Client: My target is Caenorhabditis elegans vitellogenin-1: SVCKVQKNQIRTFDDVLYNTPLTTCYSLIAKDCSEEPTFAVLSKKTEKNSEEMIIKVIRGEQEIVAQLQNEEIRVKVDGKKILSEDYSAHQIERLGESDIVIELPEGEVRFDGYTIKTQLPSYSRKNQLCGLCGNNDDESTNEFYTSDNTETKDIEEFHRSYLLKNEECE

My starting antibody Fv is: VH: EVQLVQSGAEVKKPGSSVKVSCKASGGIFSTYAISWVRQAPGQGLEWMGVIIPIFGKANYAQKFQGRVTITADESTSTAYMELSSLRSEDTAVYYCARGPSYRTTFDYWGQGTLVTVSS VL: NFMLTQPHSVSESPGKTVTISCTRSSGSIASNFVQWYQQRPGSAPTTVIYEDYQRPSGVPDRFSGSIDSSSNSASLTISGLKTEDEADYYCQSYDSSNHYWVFGGGTKLTVL

Computed backbone of the complex, before any changes:
């Protein structure tokens, strides 16, 4: 199953396509919502009118942040910039000049500054995922679950429930 | 700018519990690691445990396993530390501190909360 | 499990230089970053050195950190001592094998 975030659109793990303009505040894209969480994937825009994003991946005890800078993907692990020759030590693979893969416990996240692809095996974590990518339950419905597990048909309410607002973003 | 503001001082009896709060402002509360550190009078710093709010699960130093509960409320940007079965040696100043992740330095500290355990 | 050992106290005159050591008991001091915290009486700790050598914004450049692999230790050096530097100083490092933070026992700096 693949969830794709690109150009203010999300195609969920359950193949539901909808528009959700990300903001300069982080939004929760996908998270392991089991009793033993292993990862979270978040993203925000670099600027309000940009299609360029910053990705944050929480993987166990590590924080990985990636973004384009000067036409090159820059990766920080736990706040420290790392060079491409060190990527493999952090389960990160460089696929091209501006294209990386970040390993997850049972999948991966591919990122190039403009597109986020979160890929999980179809047999894993059914109904234990949450976020804007949905719960991966093999149902293609118009109904979405907010962060407090409330069913809604309102896309704006759904999006707002996964938005991490603070004073420094909008 | 990040600030961590803790609840006020408490006086407790042996055998009771205390719950100290740590309210964060500035930054993104849900993805930061919040640690609790205590300091008995005249003693050094002692790490108690940590929570990453978005995961909602805490890890504890072995010494405190079974007596401490660390939780977080993302809606109020507040972390909590509850210590049970209090003894006189639990008299200490309790600090919250945060960092970008579990493995990074503490970049901000709360002001501390004095907990006094006396009969 | 490793321990971080600091001298109990050090003292020095204003204007002089002091070095506070932090020795790791097992495994290499270079395996994980070392931080240094300053704590004045009645106040919360504050970071003066992180990632071995780095100063947070607002910390004067007379504070410096260093790593000595041969003695398996980290050091905090404070030059041009001022009376306001009188405080307790703690080193800290992460124990990646056991997944928790280790603090040194602390060093009381007296400025005479």
């Amino acid at each position: 199953s693949v969830c794709k975030v690109q150009k203010n659109q999300i195609r969920t793990f359950d193949d539901v396509l909808y528009n959700t303009p990300l903001t300069t505040c982080y939004s929760l894209i996908a998270k392991d919502c089991s009793e033993e969480p292993t990862f979270a994937v978040l993203s925000k825009k670099t600027e309000k009118n940009s299609e360029e994003m910053i990705i944050k991946v929480i993987r166990g005890e590590q924080e990985i942040v990636a973004q384009l800078q000067n036409e090159e993907i820059r990766v920080k692990v736990d706040g420290k910039k790392i060079l491409s020759e060190d990527y493999s030590a952090h389960q990160i693979e460089r696929l091209g000049e501006s294209d990386i893969v970040i390993e997850l416990p049972e999948g991966e996240v591919r990122f190039d500054g403009y597109t986020i692809k979160t890929q999980l095996p179809s047999y894993s974590r059914k109904n234990q995922l949450c976020g804007l990518c949905g719960n991966n339950d093999d149902e293609s419905t118009n109904e979405f679950y907010t962060s407090d597990n409330t069913e809604t048909k309102d896309i704006e309410e759904f999006h707002r429930s996964y938005l991490l607002k603070n004073e420094e973003c909008e | 700018e990040v600030q961590l503001v803790q609840s006020g001082a408490e006086v407790k009896k042996p055998g009771s519990s205390v719950k100290v709060s740590c309210k964060a402002s500035g930054g993104i509360f849900s993805t930061y690691a919040i640690s609790w550190v205590r300091q008995a009078p005249g003693q050094g710093l002692e790490w108690m445990g940590v929570i990453i709010p978005i995961f909602g699960k805490a890890n504890y130093a072995q010494k405190f396993q079974g007596r401490v509960t660390i939780t977080a409320d993302e809606s109020t940007s507040t972390a909590y530390m509850e210590l049970s079965s209090l003894r006189s040696e639990d008299t200490a100043v309790y600090y919250c501190a945060r960092g970008p992740s579990y493995r990074t330095t503490f970049d901000y500290w709360g002001q501390g909360t004095l907990v006094t355990v006396s009969s | 499990n490793f321990m971080l050992t600091q001298p109990h106290s050090v003292s020095e005159s204003p204007g002089k230089t002091v070095t506070i050591s932090c020795t790791r008991s097992s495994g290499s001091i270079a395996s994980n970053f070392v931080q240094w915290y300053q704590q004045r009486p009645g106040s919360a700790p504050t970071t003066v050195i992180y990632e071995d050598y780095q100063r947070p914004s607002g910390v004067p450049d007379r504070f410096s950190g260093s790593i000595d692999s041969s003695s398996n230790s980290a050091s905090l050096t404070i030059s041009g001592l001022k009376t306001e530097d009188e405080a307790d100083y703690y080193c800290q490092s992460y124990d990646s094998s056991n997944h928790y933070w280790v603090f040194g026992g602390g060093t009381k700096l007296t400025v005479l």

Consultant: Every structure and binding outcome here is a computational prediction, not a measurement.

Client: Numbering each chain sequentially, would you call heavy-chain I28T/S30R/T31N a stronger or weaker binder?

Consultant: The starting design has no reliable pose, so its contacts are unknown. Neither: predicted binding is equally poor.

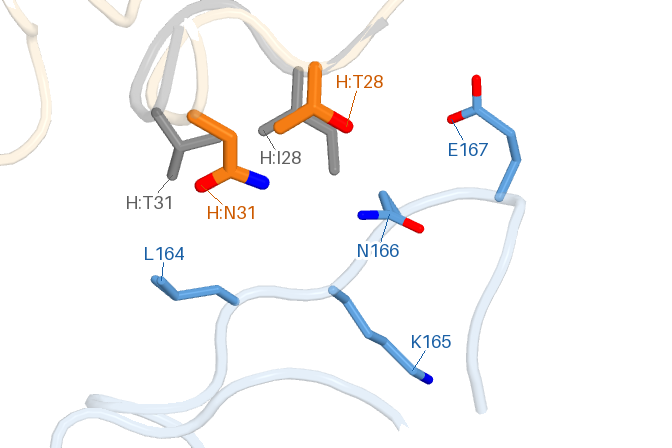
Heavy-chain I28T/T31N near target Leu164 and Asn166, with old side chains gray, new ones orange and target residues blue. These views use one predicted model apiece and draw its polar contacts as dashes; the text counts only contacts that most of the models share.

Client: True or false: heavy-chain T31Y/I52L would boost affinity.

Consultant: False; predicted affinity stays level, and the antibody's placement remains uncertain.

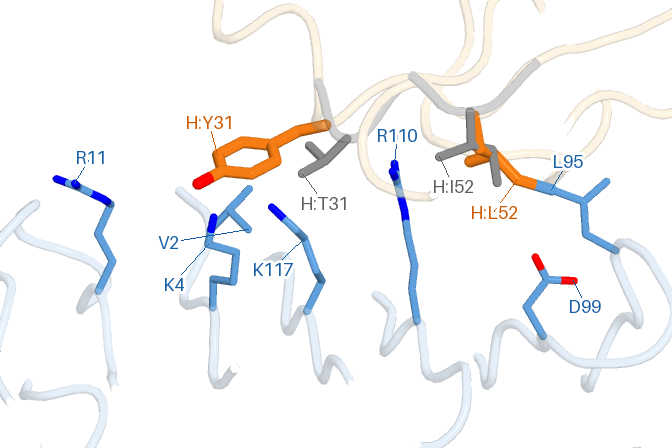
Heavy-chain T31Y/I52L with target Lys4, Arg11 and Asp99, the old binder overlaid on the new pose.

Client: Does heavy-chain I28T/S30I/T31D disrupt association?

Consultant: No, modelled association is as poor as before, with no dependable contacts to interpret.

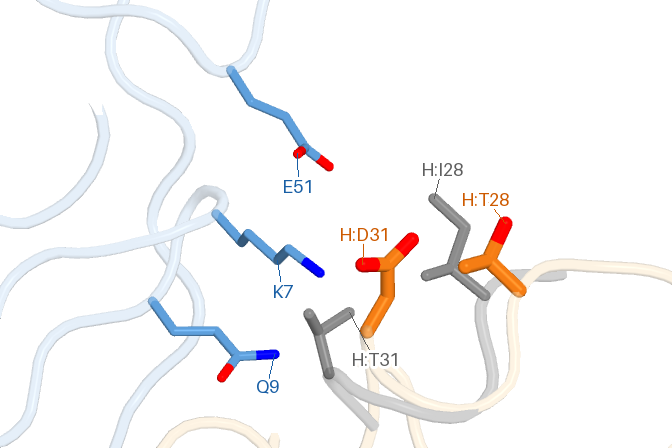
Heavy-chain I28T/T31D with target Lys7, Gln9 and Glu51, the old binder overlaid on the new pose.

Client: My colleague thinks heavy-chain T31D with light-chain H99K binds more poorly than the start. Is that true?

Consultant: No, predicted binding is comparable, again without a settled pose. We keep the starting design.

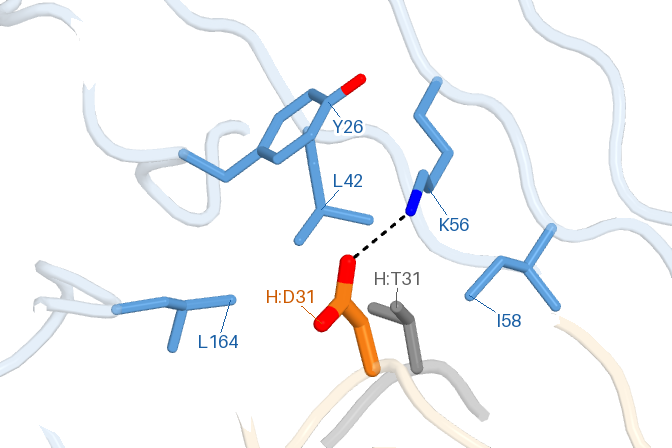
Heavy-chain T31D with target Tyr26, Leu42 and Lys56.

Client: Would heavy-chain I28T/T31N/P100V be stronger or weaker?

Consultant: Neither; it is expected to bind just as poorly, and no clear binding site emerges.

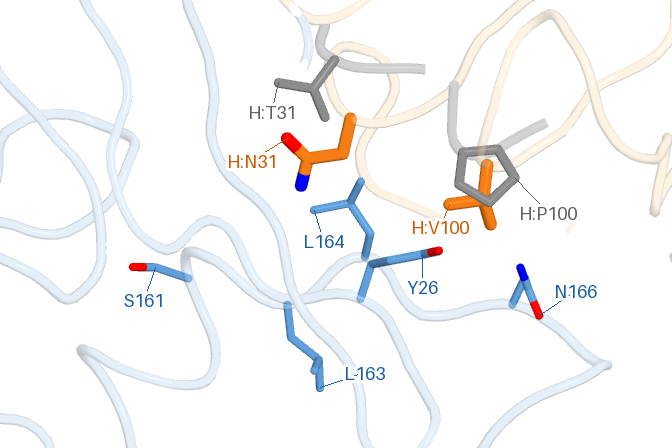
Heavy-chain T31N/P100V with target Tyr26 and Leu164, the old binder overlaid on the new pose.

Client: True or false: heavy-chain A33V/I52R/S101N would raise affinity.

Consultant: True, predicted affinity rises sharply, making this the best design so far. A credible pose appears: heavy-chain Arg52 lies against target Ile58, while heavy-chain Asn101 touches target Asp78 and hydrogen-bonds to its backbone. Heavy-chain Val33 makes no consistent target contact.

Arginine's long stem may cover the hydrophobic isoleucine while its charged tip suits the acidic surroundings, and asparagine offers an amide for hydrogen bonding. The mutations came together, though, so none gets sole credit.

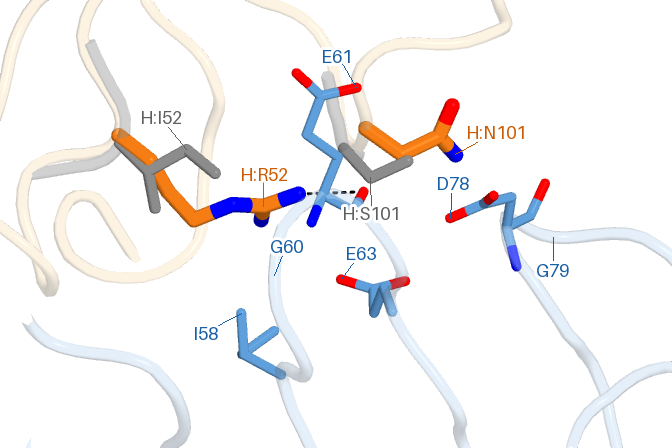
Heavy-chain I52R/S101N with target Ile58, Glu61 and Asp78.

Client: Does heavy-chain I28T/R52I disrupt that design's association?

Consultant: Beforehand, heavy-chain Ile28 rests on target Tyr26 and Leu164, and heavy-chain Arg52 on target Ile58. Yes, predicted association weakens, and the pose becomes unreliable. Removing the arginine is a plausible cause, although this pair cannot separate the two effects.

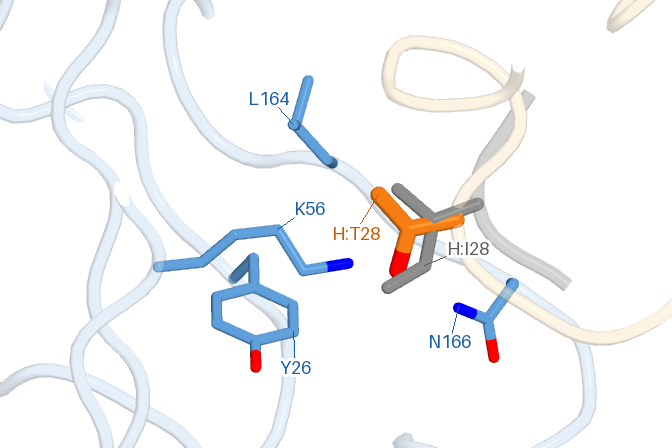
Heavy-chain I28T with target Tyr26 and Leu164.

Client: Is heavy-chain G26N/F55W/K57Y a poorer binder than the best design so far, as my colleague suspects?

Consultant: Heavy-chain Gly26 has no steady partner. Heavy-chain Phe55 nestles against target Pro37, Phe39 and Ile58, and heavy-chain Lys57 forms a salt bridge with target Glu36. Yes, predicted binding is far poorer, with no trustworthy pose. Tryptophan may be too bulky for that hydrophobic patch, and tyrosine cannot replace lysine's charge; either could be responsible.

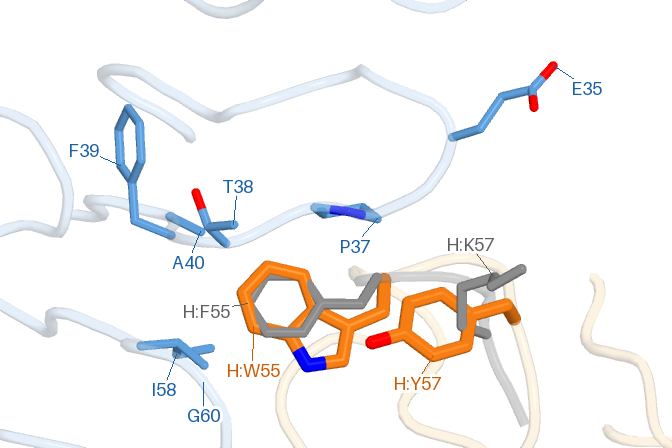
Heavy-chain F55W/K57Y with target Pro37, Phe39 and Ile58.

Client: Would you call heavy-chain R52Y/I54D stronger or weaker?

Consultant: Heavy-chain Arg52 touches target Ile58. In the same loop, CDR-H2, Ile54 touches target Leu42 and hydrogen-bonds through its backbone to target Lys31. Much weaker, by prediction, and the pose is no longer defined. Putting a charge beside leucine is probably costly, but losing the arginine might suffice.

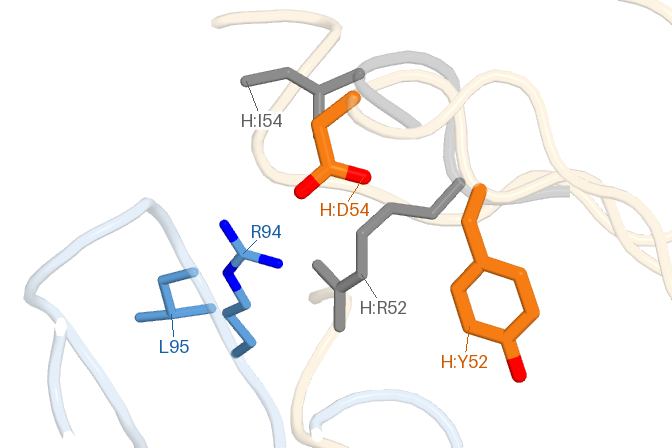
Heavy-chain R52Y/I54D with target Arg94 and Leu95, the old binder overlaid on the new pose.

Client: True or false: heavy-chain I28T with light-chain N32D/F33Y would boost affinity.

Consultant: Heavy-chain Ile28 contacts target Tyr26 and Leu164; neither light-chain residue consistently reaches the target. True, computed affinity goes up, and all three mutations carry forward. Heavy-chain Thr28 keeps both partners, light-chain Asp32 still has none, and light-chain Tyr33 hydrogen-bonds to target Lys80. The added tyrosine hydroxyl may explain the gain, though it is not isolated. Threonine's acceptance here also points to heavy-chain R52I as the problem in the earlier pair.

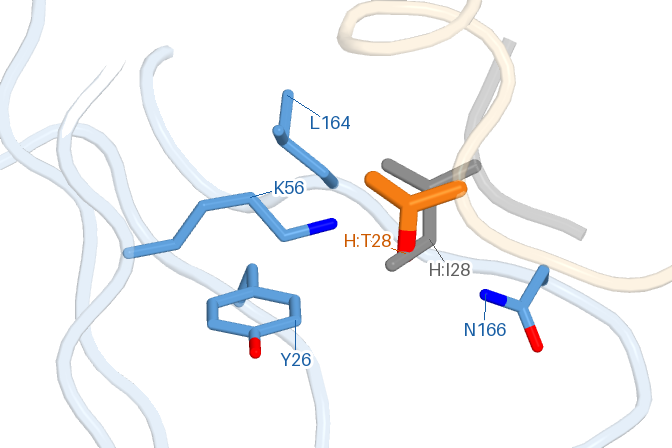
Heavy-chain I28T with target Tyr26, Lys56 and Leu164.

Client: Does heavy-chain R52Y alone disrupt association?

Consultant: Heavy-chain Arg52 now hydrogen-bonds to the backbone of target Glu61 as well as touching Ile58. Yes, predicted association is severely disrupted, leaving no convincing pose. This single mutation shows that the position matters. Tyrosine's rigid, neutral ring presumably cannot reproduce arginine's flexible reach and positive charge.

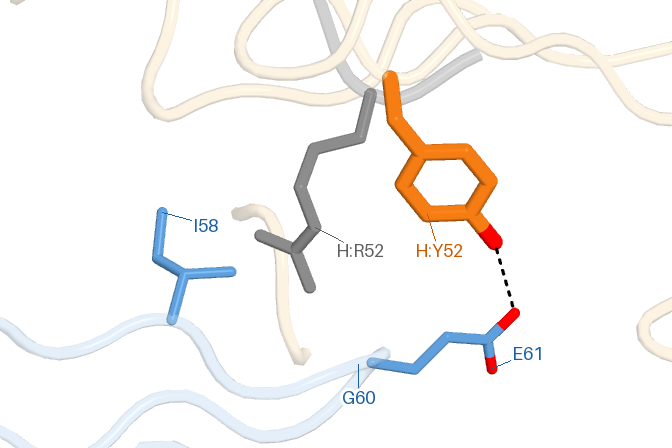
Heavy-chain R52Y with target Ile58, Gly60 and Glu61.

Client: My colleague expects heavy-chain R52I/T105Y to bind more poorly than the best design so far. Your opinion?

Consultant: Heavy-chain Arg52 has those same partners, while heavy-chain Thr105 has no stable target contact. The prediction agrees with your colleague: binding is far poorer and placement uncertain. Isoleucine is shorter than arginine and its side chain cannot hydrogen-bond, so hydrophobicity alone seems insufficient here. The new tyrosine could also contribute.

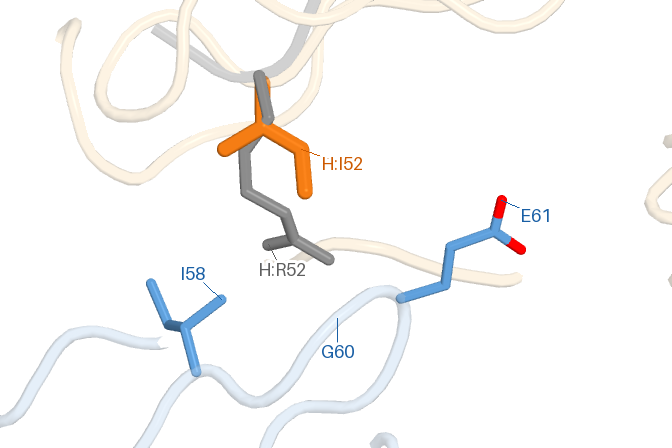
Heavy-chain R52I with target Ile58, Gly60 and Glu61.

Client: Would heavy-chain T105A, replacing that unengaged threonine, make a stronger or weaker binder?

Consultant: Neither; predicted binding is about the same, so threonine stays. Alanine does not engage the target either. Elsewhere, heavy-chain Lys57 gains packing against target Glu36, while heavy-chain Thr28 and Ser30 lose theirs against target Tyr26 and Leu164, respectively. The threonine side chain apparently contributes little.

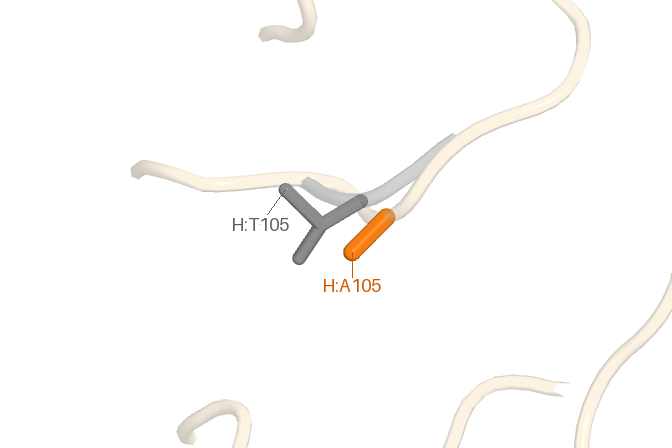
Heavy-chain T105A, with no target residue near enough to draw.

Client: True or false: heavy-chain T28Y/T31I would increase affinity.

Consultant: In CDR-H1, heavy-chain Thr28 touches target Tyr26 and Leu164. Heavy-chain Thr31 touches target Leu42 and Lys56, hydrogen-bonding to the lysine. True, predicted affinity improves, and both mutations are kept.

Heavy-chain Tyr28 retains both partners, adds target Asn166 and hydrogen-bonds to the backbone of target Tyr26. Heavy-chain Ile31 gives up the hydrogen bond but spans target Tyr26, Leu42, Lys56, Ile58 and Leu164. Fuller coverage of this largely hydrophobic surface probably outweighs that loss, though neither mutation is isolated. Other contacts shift too: for example, heavy-chain Ser75 gains a backbone hydrogen bond to target Lys165, while heavy-chain Gly27 loses one to target Asn166.

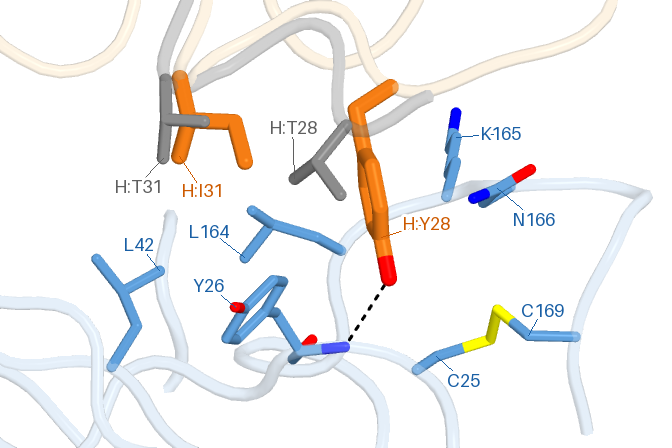
Heavy-chain T28Y/T31I with target Tyr26, Leu42, Leu164 and Asn166.

Client: Which design is best overall?

Consultant: That mutant: VH: EVQLVQSGAEVKKPGSSVKVSCKASGGYFSIYVISWVRQAPGQGLEWMGVIRPIFGKANYAQKFQGRVTITADESTSTAYMELSSLRSEDTAVYYCARGPNYRTTFDYWGQGTLVTVSS VL: NFMLTQPHSVSESPGKTVTISCTRSSGSIASDYVQWYQQRPGSAPTTVIYEDYQRPSGVPDRFSGSIDSSSNSASLTISGLKTEDEADYYCQSYDSSNHYWVFGGGTKLTVL

Relative to the start, it carries heavy-chain I28Y/T31I/A33V/I52R/S101N and light-chain N32D/F33Y. Its predicted binding is far better, though confidence in the interface is only moderate.

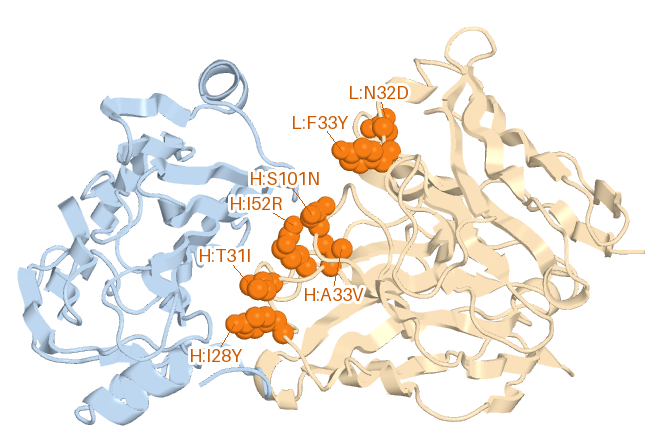
The final complex, with the target pale blue, the binder pale orange and side chains that differ from the start as orange spheres.

Client: What does this target want from a binder?

Consultant: The predictions favor hydrophobic coverage bordered by polar contacts. The clearest preference is arginine at heavy-chain position 52, against target Ile58. Heavy-chain Tyr28 and Ile31 are favored as a pair, placing aromatic and aliphatic bulk over target Tyr26 and Leu164. Heavy-chain Ile54 and Phe55 extend that coverage across target Leu42, Pro37 and Phe39.

Around this patch, the target's acids take positive charges or hydrogen-bonding partners. Target Glu36 pairs with heavy-chain Lys57, and target Asp78 with heavy-chain Arg103, beside Asn101. Target Glu61 touches heavy-chain Tyr102 and hydrogen-bonds with light-chain Tyr94 and His99. Light-chain Tyr33 now simply rests against target Lys80. These roles come from modelled contacts rather than single mutations.

The predictions argue against tyrosine or isoleucine at heavy-chain position 52. Less certainly, since the mutations came in groups, they disfavor an acid at heavy-chain position 54, a larger ring at 55 and losing the positive charge at 57.